The starting design was an antibody Fv that had no well-defined position on its target in the models. The target was a Fusarium sambucinum species complex protein annotated as "Chromosome 3, complete genome", and the sequence may represent just one domain. All structures and binding effects described here came from building and evaluating computer models, not from measurement.

Target sequence: MPTTSGTVSSFDGGNKITATFVVDGVQCTFNGSFDPPVGDFNSYDAKLDYSDIKQLTTQREFRGKVSSQNLIIDTNNGAKITSHSDKPISPVSQFSGRGSWEHS

Starting design: VH: EVQLVESGGGLVQPGGSLRLSCAASGFTISSYNMVWVRQAPGKGLEWVAFIAGSGPRTYYADTMKGRFTISRDNSKNTLYLQMNSLRAEDTAVYYCTRLDDKTLILDVWGQGTLVTVSS VL: DIQMTQSPSSLSASVGDRVTITCSASSSVKNVYWYQQKPGKSPKPWIYRTSNLASGVPSRFSGSGSGTDFTLTISSLQPEDFATYYCQHQTLLSRTFGQGTKVEIK

Predicted structure:
Amino acid sequence: MPTTSGTVSSFDGGNKITATFVVDGVQCTFNGSFDPPVGDFNSYDAKLDYSDIKQLTTQREFRGKVSSQNLIIDTNNGAKITSHSDKPISPVSQFSGRGSWEHS
Amino acid sequence: EVQLVESGGGLVQPGGSLRLSCAASGFTISSYNMVWVRQAPGKGLEWVAFIAGSGPRTYYADTMKGRFTISRDNSKNTLYLQMNSLRAEDTAVYYCTRLDDKTLILDVWGQGTLVTVSS
Amino acid sequence: DIQMTQSPSSLSASVGDRVTITCSASSSVKNVYWYQQKPGKSPKPWIYRTSNLASGVPSRFSGSGSGTDFTLTISSLQPEDFATYYCQHQTLLSRTFGQGTKVEIK
């Protein structure tokens, strides 16, 4: 199962996510919204796990959970983002959302 | 100095096989994604094959799929392109090139090696 | 695969001219990459992610565009700029070059 490192940021009051990874020489950016909002944070040691590069395309729903500084996001088609944030993430322990992948 | 040097080109008959080599120096080949690009005489650039820096992931242009195999030997710091079932339209200069991990452009190119497929 | 079509295929221009080369994608792409190639030489990286100049590229070069339409512009053509320029796109599923644009001295 391939894995790559990257970044995750939550911004706009914890309403929005941007996650960026380089996958096989292509920058893949996931932009979306949290529901409910999480707190603002940055993570510079995020990891993306995927089994097929087609998982990293188009719009995807996600679910996730937060425990202190650890974030886990699972997209509805099997990609997984795990990260350790620069500060404790609150106020929620579970969330969902929707976002989309762009390649550059 | 970062450098790529291709070898193994030559004249081959249709249906034949060739293995191209690309010796890398000044960097560790397993740290970078590597690409073969070809250019037929008087024509443009054509992407051929990709190999990931880590792991076994490879991708091929549709026209080469099933006939060409990209590989590397990390102990020799060398990239390979095995070409089978060669056709006249495979006649080209073959370039070994490195994908930069920050800019994502093909930043280092070898001088190329000519493959000629004719009877 | 996404097809990349460059226009014009070739052009003749004088030193000092403003030159614009276009690159059109058959489907929307996020970014394009440009390479310069002189006769008998290997290509060189020129512009990455649409608008960023590669190391050593003179500031008279610029890149722009979005969606399906992208350009490389030389604000004042110099003798060393006579070359063929290639655009390229890359996604996880598609990596193709345009056919090239040859820039010649008039």
């Amino acid at each position: 199962m391939p894995t790559t490192s990257g970044t995750v940021s939550s911004f706009d009051g914890g309403n929005k996510i941007t996650a960026t990874f380089v996958v096989d020489g292509v920058q893949c950016t996931f932009n979306g919204s949290f529901d409910p909002p999480v707190g603002d944070f940055n993570s510079y040691d995020a990891k993306l796990d995927y089994s097929d590069i087609k998982q990293l395309t188009t719009q995807r729903e996600f679910r996730g959970k937060v425990s202190s500084q650890n974030l886990i996001i699972d997209t509805n088609n099997g990609a997984k983002i795990t990260s350790h944030s620069d500060k404790p993430i609150s106020p929620v322990s579970q969330f969902s959302g929707r976002g989309s992948w762009e390649h550059s | 100095e970062v450098q790529l040097v291709e070898s193994g080109g030559g004249l081959v008959q249709p249906g034949g096989s060739l293995r191209l080599s690309c010796a890398a120096s000044g960097f560790t080949i397993s740290s970078y994604n590597m690409v073969w690009v070809r250019q037929a005489p008087g024509k443009g650039l054509e992407w051929v094959a990709f190999i990931a820096g880590s792991g076994p992931r490879t991708y091929y242009a549709d026209t080469m799929k099933g006939r060409f195999t990209i590989s590397r030997d990390n102990s020799k710091n060398t990239l390979y392109l095995q070409m089978n079932s060669l056709r006249a339209e495979d006649t080209a200069v073959y370039y070994c090139t490195r994908l930069d991990d920050k800019t994502l452009i093909l930043d280092v190119w070898g001088q190329g090696t000519l493959v000629t497929v004719s009877s | 695969d996404i097809q990349m079509t460059q226009s014009p295929s070739s052009l003749s221009a004088s030193v000092g001219d403003r030159v614009t080369i276009t690159c059109s994608a058959s489907s929307s792409v996020k970014n394009v990459y440009w390479y310069q190639q002189k006769p008998g030489k290997s290509p060189k990286p020129w512009i990455y992610r649409t608008s960023n100049l590669a190391s050593g590229v003179p500031s008279r070069f610029s890149g722009s565009g979005s969606g399906t339409d992208f350009t490389l512009t030389i604000s004042s053509l110099q003798p060393e700029d006579f070359a063929t320029y290639y655009c390229q796109h890359q996604t996880l599923l598609s990596r193709t070059f345009g056919q090239g644009t040859k820039v010649e001295i008039k």

Residues are numbered sequentially along each chain, not by an antibody numbering scheme. Each variant was made from the current lead and compared with it, beginning with the starting design.

## Variant 1

Heavy-chain Y59F removed a hydroxyl from CDR-H2, and heavy-chain L104D put an acid in place of a leucine in CDR-H3. Neither original residue had assignable contacts. The variant ranked lower than the starting design and was dropped. Its placement was also uncertain, so contacts could not explain the result.

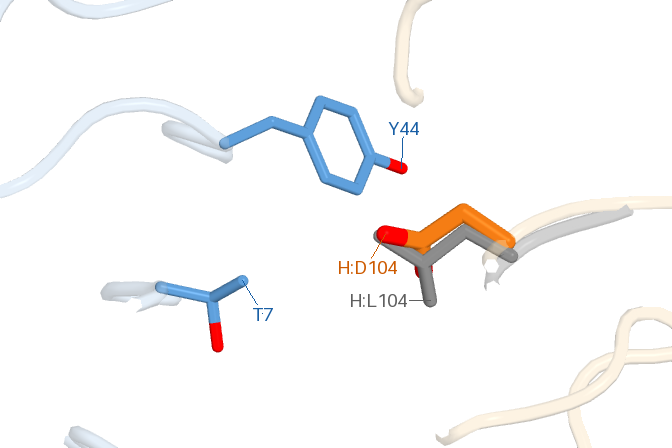
Heavy-chain L104D near target T7 and Y44, with the old binder overlaid on the new pose, the old side chain in gray, the new one in orange and target residues in blue. Each close-up shows one of several predicted models, with close polar atoms joined by dashes; the discussion ignores those that don't recur across predictions.

## Variant 2

Heavy-chain N33Q lengthened an amide in CDR-H1, while light-chain L93D made a hydrophobic CDR-L3 position acidic. What the old side chains touched was unknown. Predicted binding was reduced, and the starting design remained the lead. No dependable binding geometry emerged to show why.

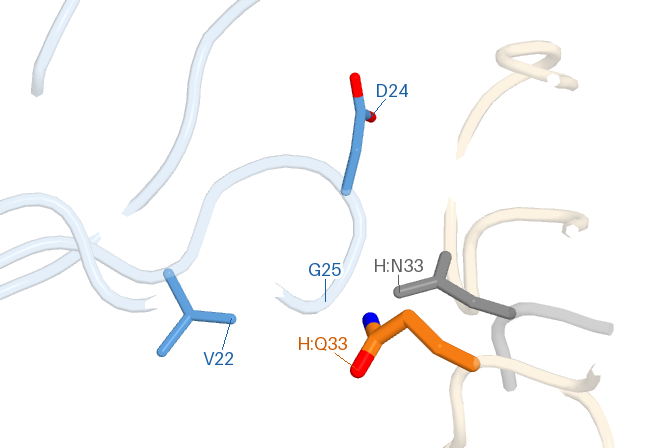
Heavy-chain N33Q with target V22, D24 and G25.

## Variant 3

Two glutamines came in: heavy-chain R57Q in CDR-H2, which removed a positive charge, and light-chain T91Q in CDR-L3. Neither replaced residue had established partners. The pair was disfavored by the calculation and set aside. The Fv still had no settled orientation, leaving the cause open.

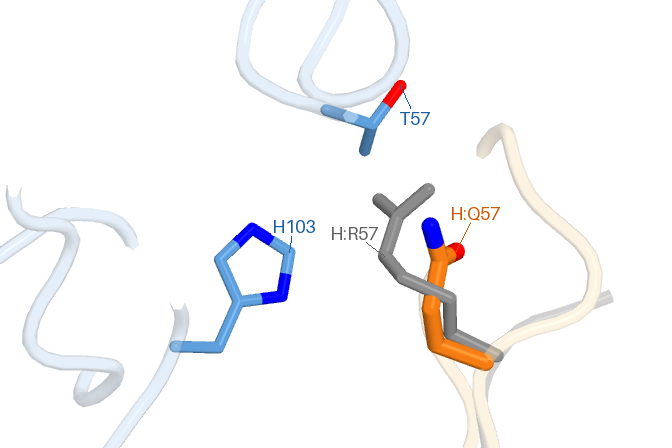
Heavy-chain R57Q near target T57 and H103, with the old binder overlaid on the new pose.

## Variant 4

Light-chain R95H exchanged a CDR-L3 arginine, whose contacts were undefined, for a shorter, mostly neutral histidine. This variant underperformed the starting design in silico and was not kept. As a single change, it showed a preference for arginine over histidine here, although the models were too uncertain to supply a structural reason.

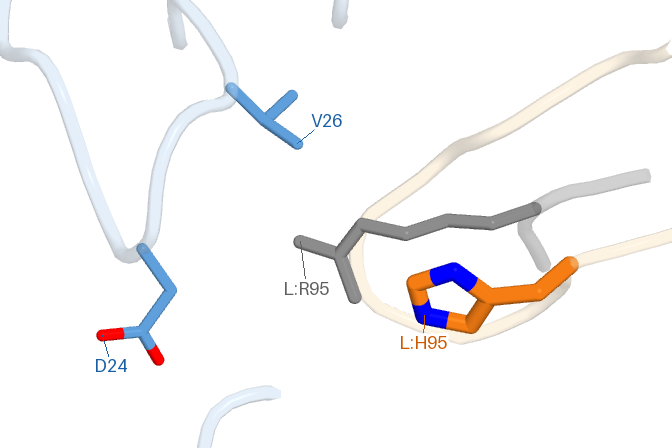
Light-chain R95H with target D24 and V26.

## Variant 5

Light-chain N31T placed a branched side chain in CDR-L1, and light-chain L93F placed an aromatic ring in CDR-L3. Neither old residue could be located relative to the target. The variant ranked far higher and became the current lead.

The Fv now had a defined pose. Light-chain F93 lay against target I53 and K54 in a helix, T57 in a loop and H103 in a strand, while light-chain T31 met the target's last residue, S104. The broad phenyl ring may have helped seat the Fv by spanning these separate segments, but this comparison did not separate the two changes.

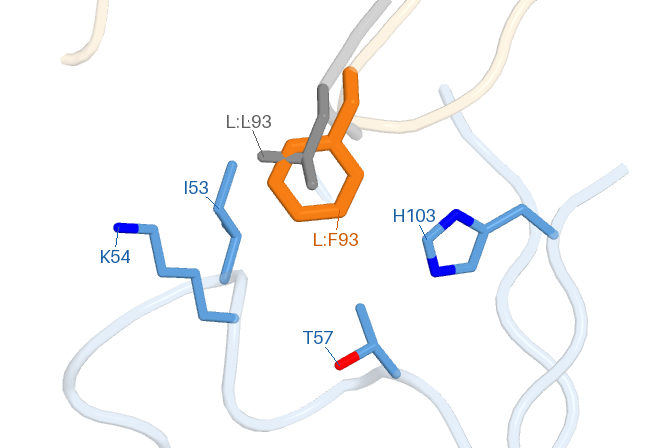
Light-chain L93F with target I53, K54, T57 and H103.

## Variant 6

Light-chain Q90K changed a CDR-L3 glutamine that was hydrogen-bonded to the backbone of target G25. The change was predicted to improve binding and was carried forward.

The lysine kept that bond and also reached target S104. Nearby, light-chain R95 gained a hydrogen bond to the backbone of target D24. Lysine's extra length probably let it engage both the target's D24–G25 loop and its chain end, and a positive charge may have suited this acidic neighborhood.

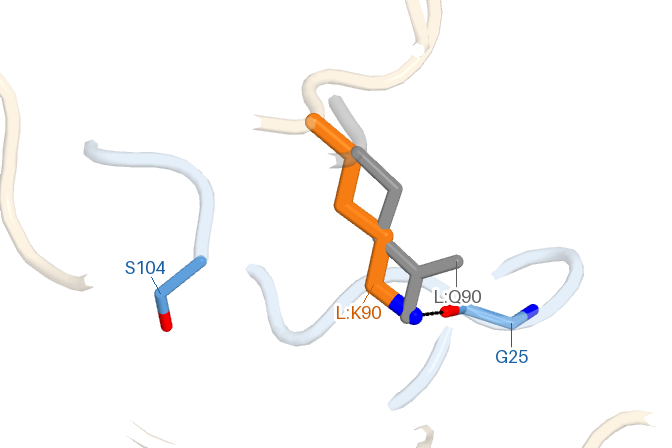
Light-chain Q90K with target G25 and S104.

## Variant 7

Heavy-chain N33A and light-chain R95A trimmed two side chains to methyl groups. The asparagine had only grazed target D24 and G25, whereas the arginine had bonded to the D24 backbone. Predicted binding was reduced, so the lead stayed as it was.

Neither alanine kept a consistent contact. Losing the arginine's hydrogen bond was a plausible cost, though the heavy-chain change may also have contributed.

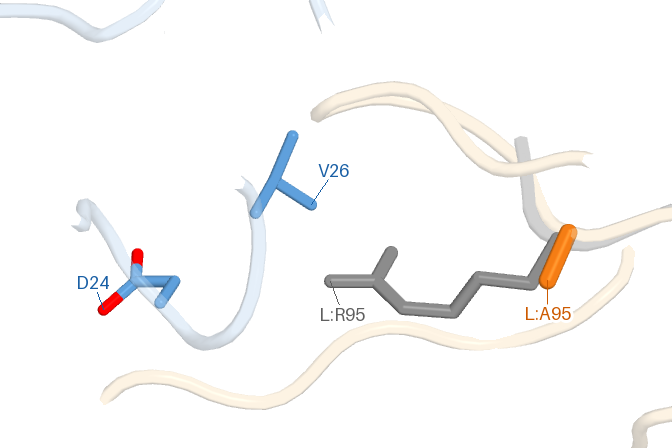
Light-chain R95A with target D24 and V26.

## Variant 8

Light-chain Y33K replaced a CDR-L1 tyrosine that brushed target S104, and light-chain R95S shortened the residue bonded to the target D24 backbone. The calculation disfavored this combination, and it was discarded.

Neither new residue engaged the target steadily. Light-chain K90 gained contact with target V26 but lost its hydrogen bond to G25. The loss of two backbone bonds to the same target loop probably mattered, although the effect could not be divided between the changes.

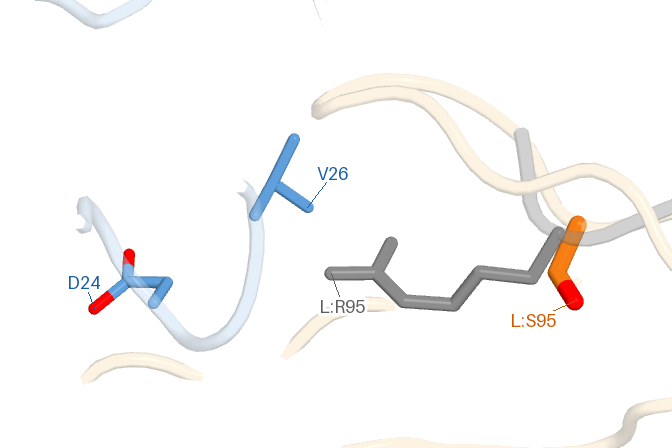
Light-chain R95S with target D24 and V26.

## Variant 9

Heavy-chain R57N was paired with heavy-chain L104H. The arginine had rested against target D24 and formed a salt bridge with it, and the leucine had covered target V22, G25 and Q27. The variant ranked far lower than the current lead, which was retained.

The models could no longer place the Fv reliably. Asparagine cannot form a salt bridge and histidine is more polar than leucine, so either could have disturbed the fit around this target loop.

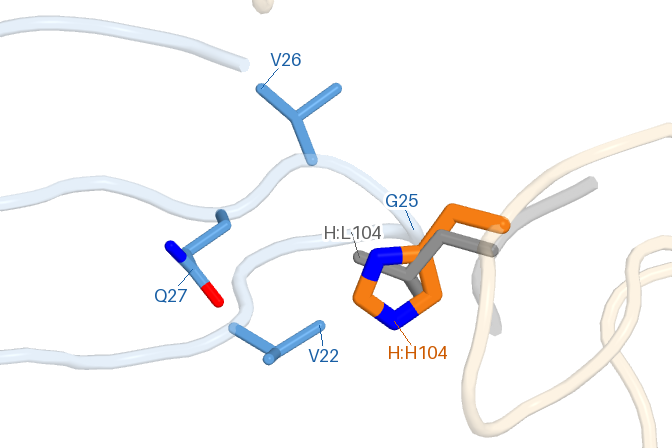
Heavy-chain L104H with target V22, G25, V26 and Q27.

## Variant 10

Light-chain L92S and F93Y altered neighbors in CDR-L3. The leucine had nestled among target V23, V26, C28, I53, L56 and H103, with its backbone hydrogen-bonded to H103. The phenylalanine had touched target I53, K54, T57 and H103. Together the changes were predicted to impair binding severely, and neither was kept.

The defined pose was lost. A small, polar serine would probably leave the largely hydrophobic patch unfilled, and the tyrosine hydroxyl might be hard to accommodate, but neither was tested alone.

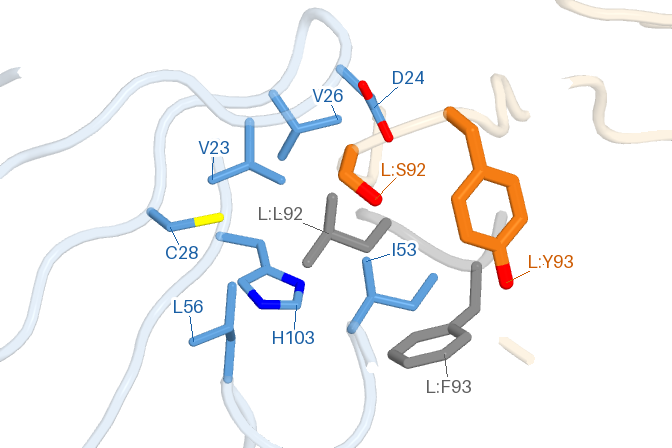
Light-chain L92S and F93Y overlaid on the earlier design's pose, with target V23, D24, V26, C28, I53, L56 and H103.

## Variant 11

Heavy-chain F50V shrank a CDR-H2 residue that lay against target D24. Light-chain T31N restored the original asparagine where threonine had touched target S104. The variant outperformed the current lead in silico and replaced it.

Heavy-chain V50 made no lasting contact, but heavy-chain N33 and A52 now closed against target D24. Light-chain N31 still met S104, while light-chain F93 lost contact with H103. Removing the bulky ring may have let its neighbors settle around the aspartate, though the reversion could also have helped. The pose survived without threonine, suggesting that light-chain L93F had been the more important change in variant 5.

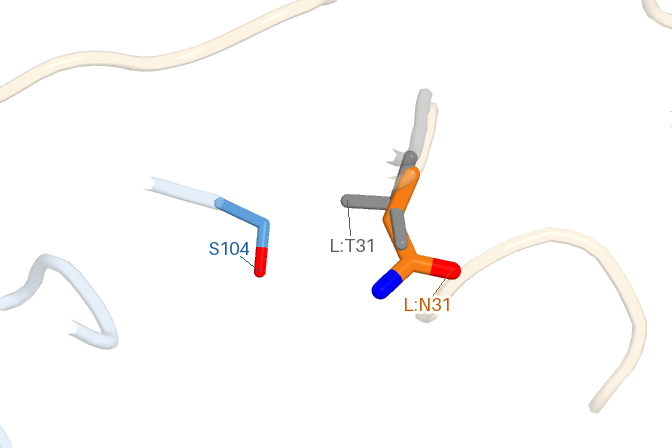
Light-chain T31N with target S104.

## Variant 12

Heavy-chain N33Q extended a residue that now touched target D24, and light-chain K30H replaced a CDR-L1 lysine lying against target S104. The variant ranked lower, leaving the lead unchanged.

The glutamine hydrogen-bonded to the target D24 backbone, and the histidine bonded to target E102 while still touching S104. Heavy-chain R57 gained a bond to target Y50, but heavy-chain A52 lost contact with D24. These contacts did not readily explain the result, since the added hydrogen bonds brought no net predicted gain.

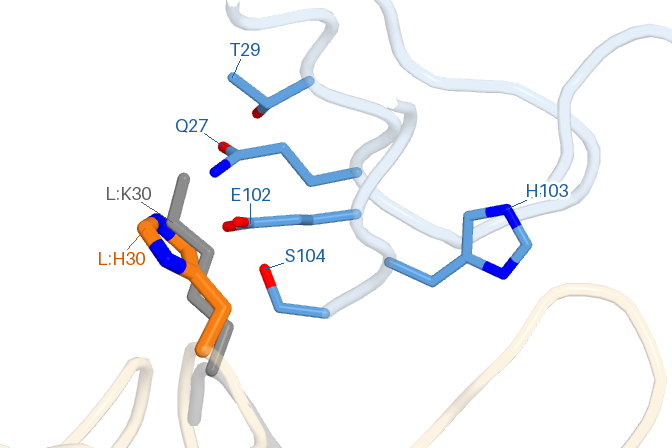
Light-chain K30H with target Q27, T29, E102, H103 and S104.

## Variant 13

Light-chain V29I enlarged a CDR-L1 residue with no regular target contact. Light-chain R49L removed a charge in CDR-L2, where arginine had skimmed target Q27. Predicted binding was improved, and both changes passed into the new lead.

The isoleucine likewise lacked a steady partner, and the leucine only brushed target Q27 and S104. Elsewhere, heavy-chain R57 gained a hydrogen bond to target Y50 and contact with I53, while light-chain K30 lost its packing against S104 and light-chain L92 lost that against L56. The benefit may have been indirect, through a small shift in how the Fv sat, and could not be assigned to either change.

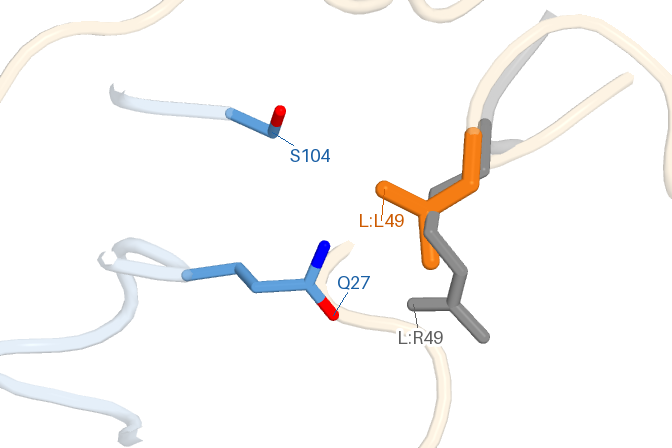
Light-chain R49L with target Q27 and S104.

## Variant 14

Heavy-chain R57Y and L99R took an arginine out of CDR-H2 and put one into CDR-H3. R57 had been salt-bridged to target D24, hydrogen-bonded to Y50 and in contact with I53, while L99 had rested on target G25. The variant was strongly disfavored by the calculation and was dropped.

No reliable pose remained. Tyrosine could not reproduce the charge pairing, and a long, charged residue may have fitted poorly against the glycine.

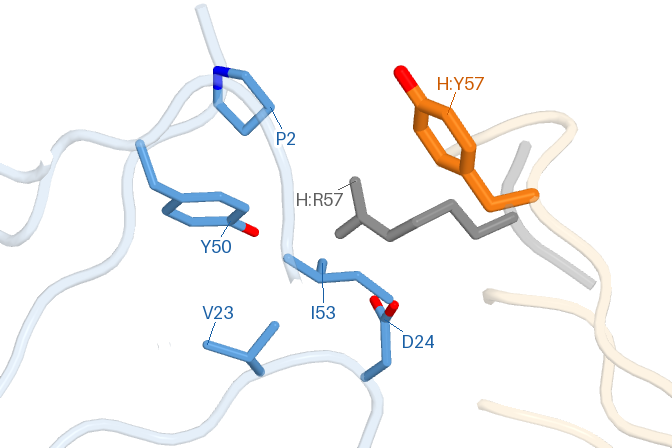
Heavy-chain R57Y overlaid on the earlier design's pose, with target P2, V23, D24, Y50 and I53.

## Variant 15

Heavy-chain R57M put a flexible, neutral side chain at the position contacting target D24, Y50 and I53. Light-chain H89N changed a CDR-L3 residue in marginal contact with target H103. Predicted binding was sharply reduced, and the current lead stood.

The Fv's placement became uncertain. Methionine offers much of arginine's length without its charge or hydrogen-bond donors, so the result was consistent with a need for the guanidinium group. However, every replacement of this arginine had come with a second change.

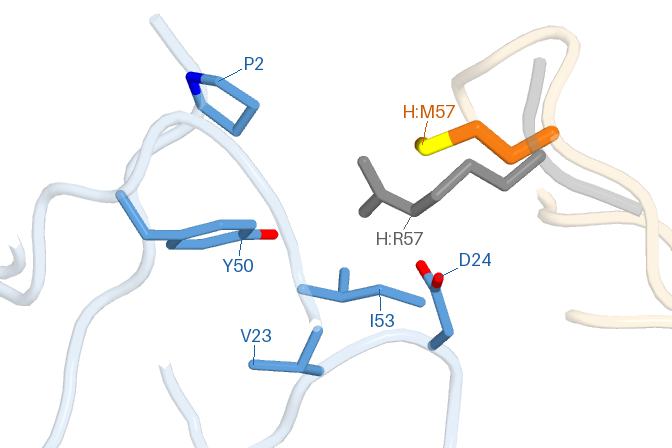
Heavy-chain R57M overlaid on the earlier design's pose, with target P2, V23, D24, Y50 and I53.

## Variant 16

Heavy-chain L104Q introduced an amide where leucine had covered target V22, G25 and Q27. Light-chain Y33H put a smaller ring where tyrosine now lay against target S104. The variant underperformed in silico and was not adopted.

The glutamine contacted target V26 and Q27 and bonded to the Q27 backbone, but the histidine only grazed S104. Heavy-chain N33 and D101 picked up contacts with target G25 and V22 respectively, while heavy-chain R57 lost Y50 and I53. The new interactions apparently did not make up for those surrendered.

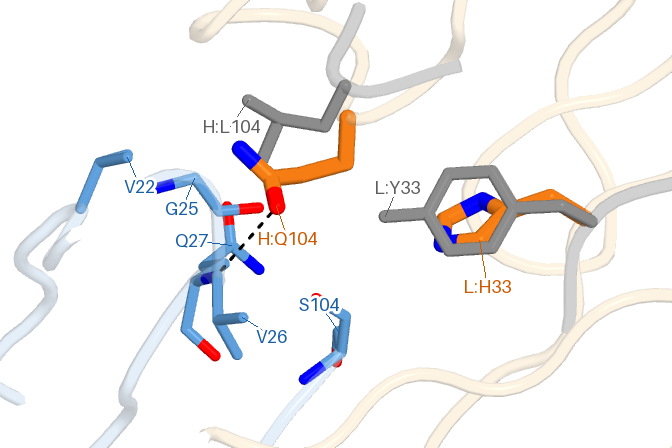
Heavy-chain L104Q and light-chain Y33H with target V22, G25, V26, Q27 and S104.

## Variant 17

Light-chain Y33Q removed the ring lying against target S104, and light-chain T91L enlarged a residue touching target H103. The pair was predicted to impair binding greatly, so the lead was kept.

The models gave no trustworthy arrangement of the complex. Lost aromatic packing, crowding by the leucine, or both may have spoiled the fit along the target's terminal strand.

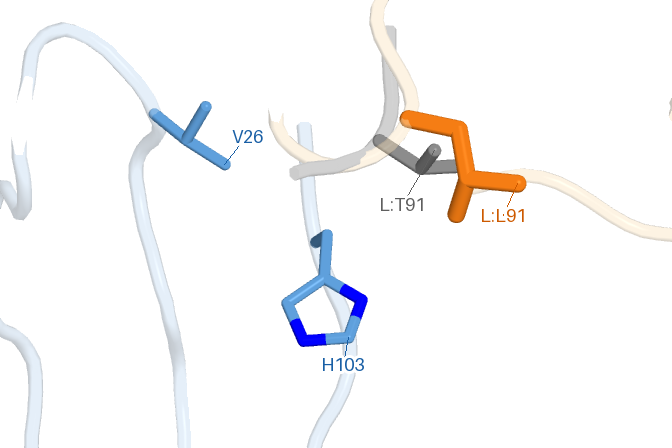
Light-chain T91L with target V26 and H103.

## Final design and target preferences

The best design overall was variant 13, which ranked far higher than the start and had a confidently predicted interface. It carried heavy-chain F50V and light-chain V29I, R49L, Q90K and L93F.

Final design: VH: EVQLVESGGGLVQPGGSLRLSCAASGFTISSYNMVWVRQAPGKGLEWVAVIAGSGPRTYYADTMKGRFTISRDNSKNTLYLQMNSLRAEDTAVYYCTRLDDKTLILDVWGQGTLVTVSS VL: DIQMTQSPSSLSASVGDRVTITCSASSSIKNVYWYQQKPGKSPKPWIYLTSNLASGVPSRFSGSGSGTDFTLTISSLQPEDFATYYCQHKTLFSRTFGQGTKVEIK

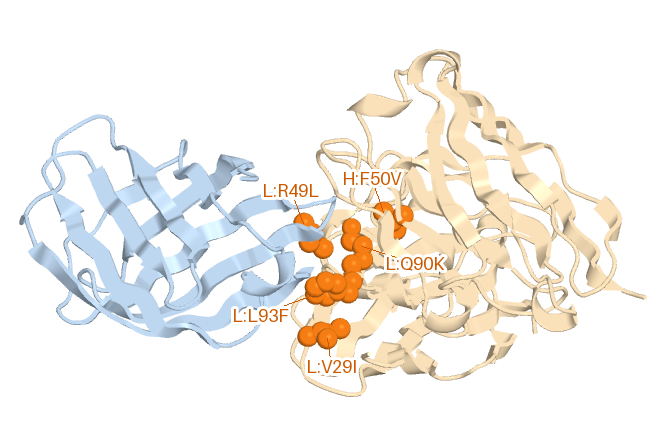
The whole final complex, with the target in pale blue, the binder in pale orange and side chains that differ from the start as orange spheres.

The predictions favored a hydrophobic center supplied by CDR-L3. Light-chain L92 sat among target V23, V26, C28, I53 and H103, with a backbone hydrogen bond to H103, and the aromatic light-chain F93 covered target I53 and K54.

Around the target's D24–G25 loop, they favored long, positively charged side chains and hydrogen-bond donors. Heavy-chain R57 and Y59 engaged D24, and light-chain R95 and K90 bonded to the loop's backbone. The compact heavy-chain N33 and A52 fitted beside D24, with valine preferred at heavy-chain position 50 in the pairing tested. Heavy-chain L99 and L104 provided nonpolar cover for G25.

At the target's chain end, the favored arrangement had light-chain K30 salt-bridged to E102, the small light-chain T91 against H103, and light-chain N31 and Y33 on S104, with the asparagine adding a hydrogen bond.

The calculations disfavored variants that removed arginine from heavy-chain 57 or light-chain 95, put polar residues at heavy-chain 104 or light-chain 92 and 93, or replaced heavy-chain N33 or light-chain Y33. Most of this evidence came from paired changes, so individual contributions remained uncertain. Overall, the predictions favored preserving the hydrophobic center and the charged contacts around target D24 over trading existing contacts for extra hydrogen bonds.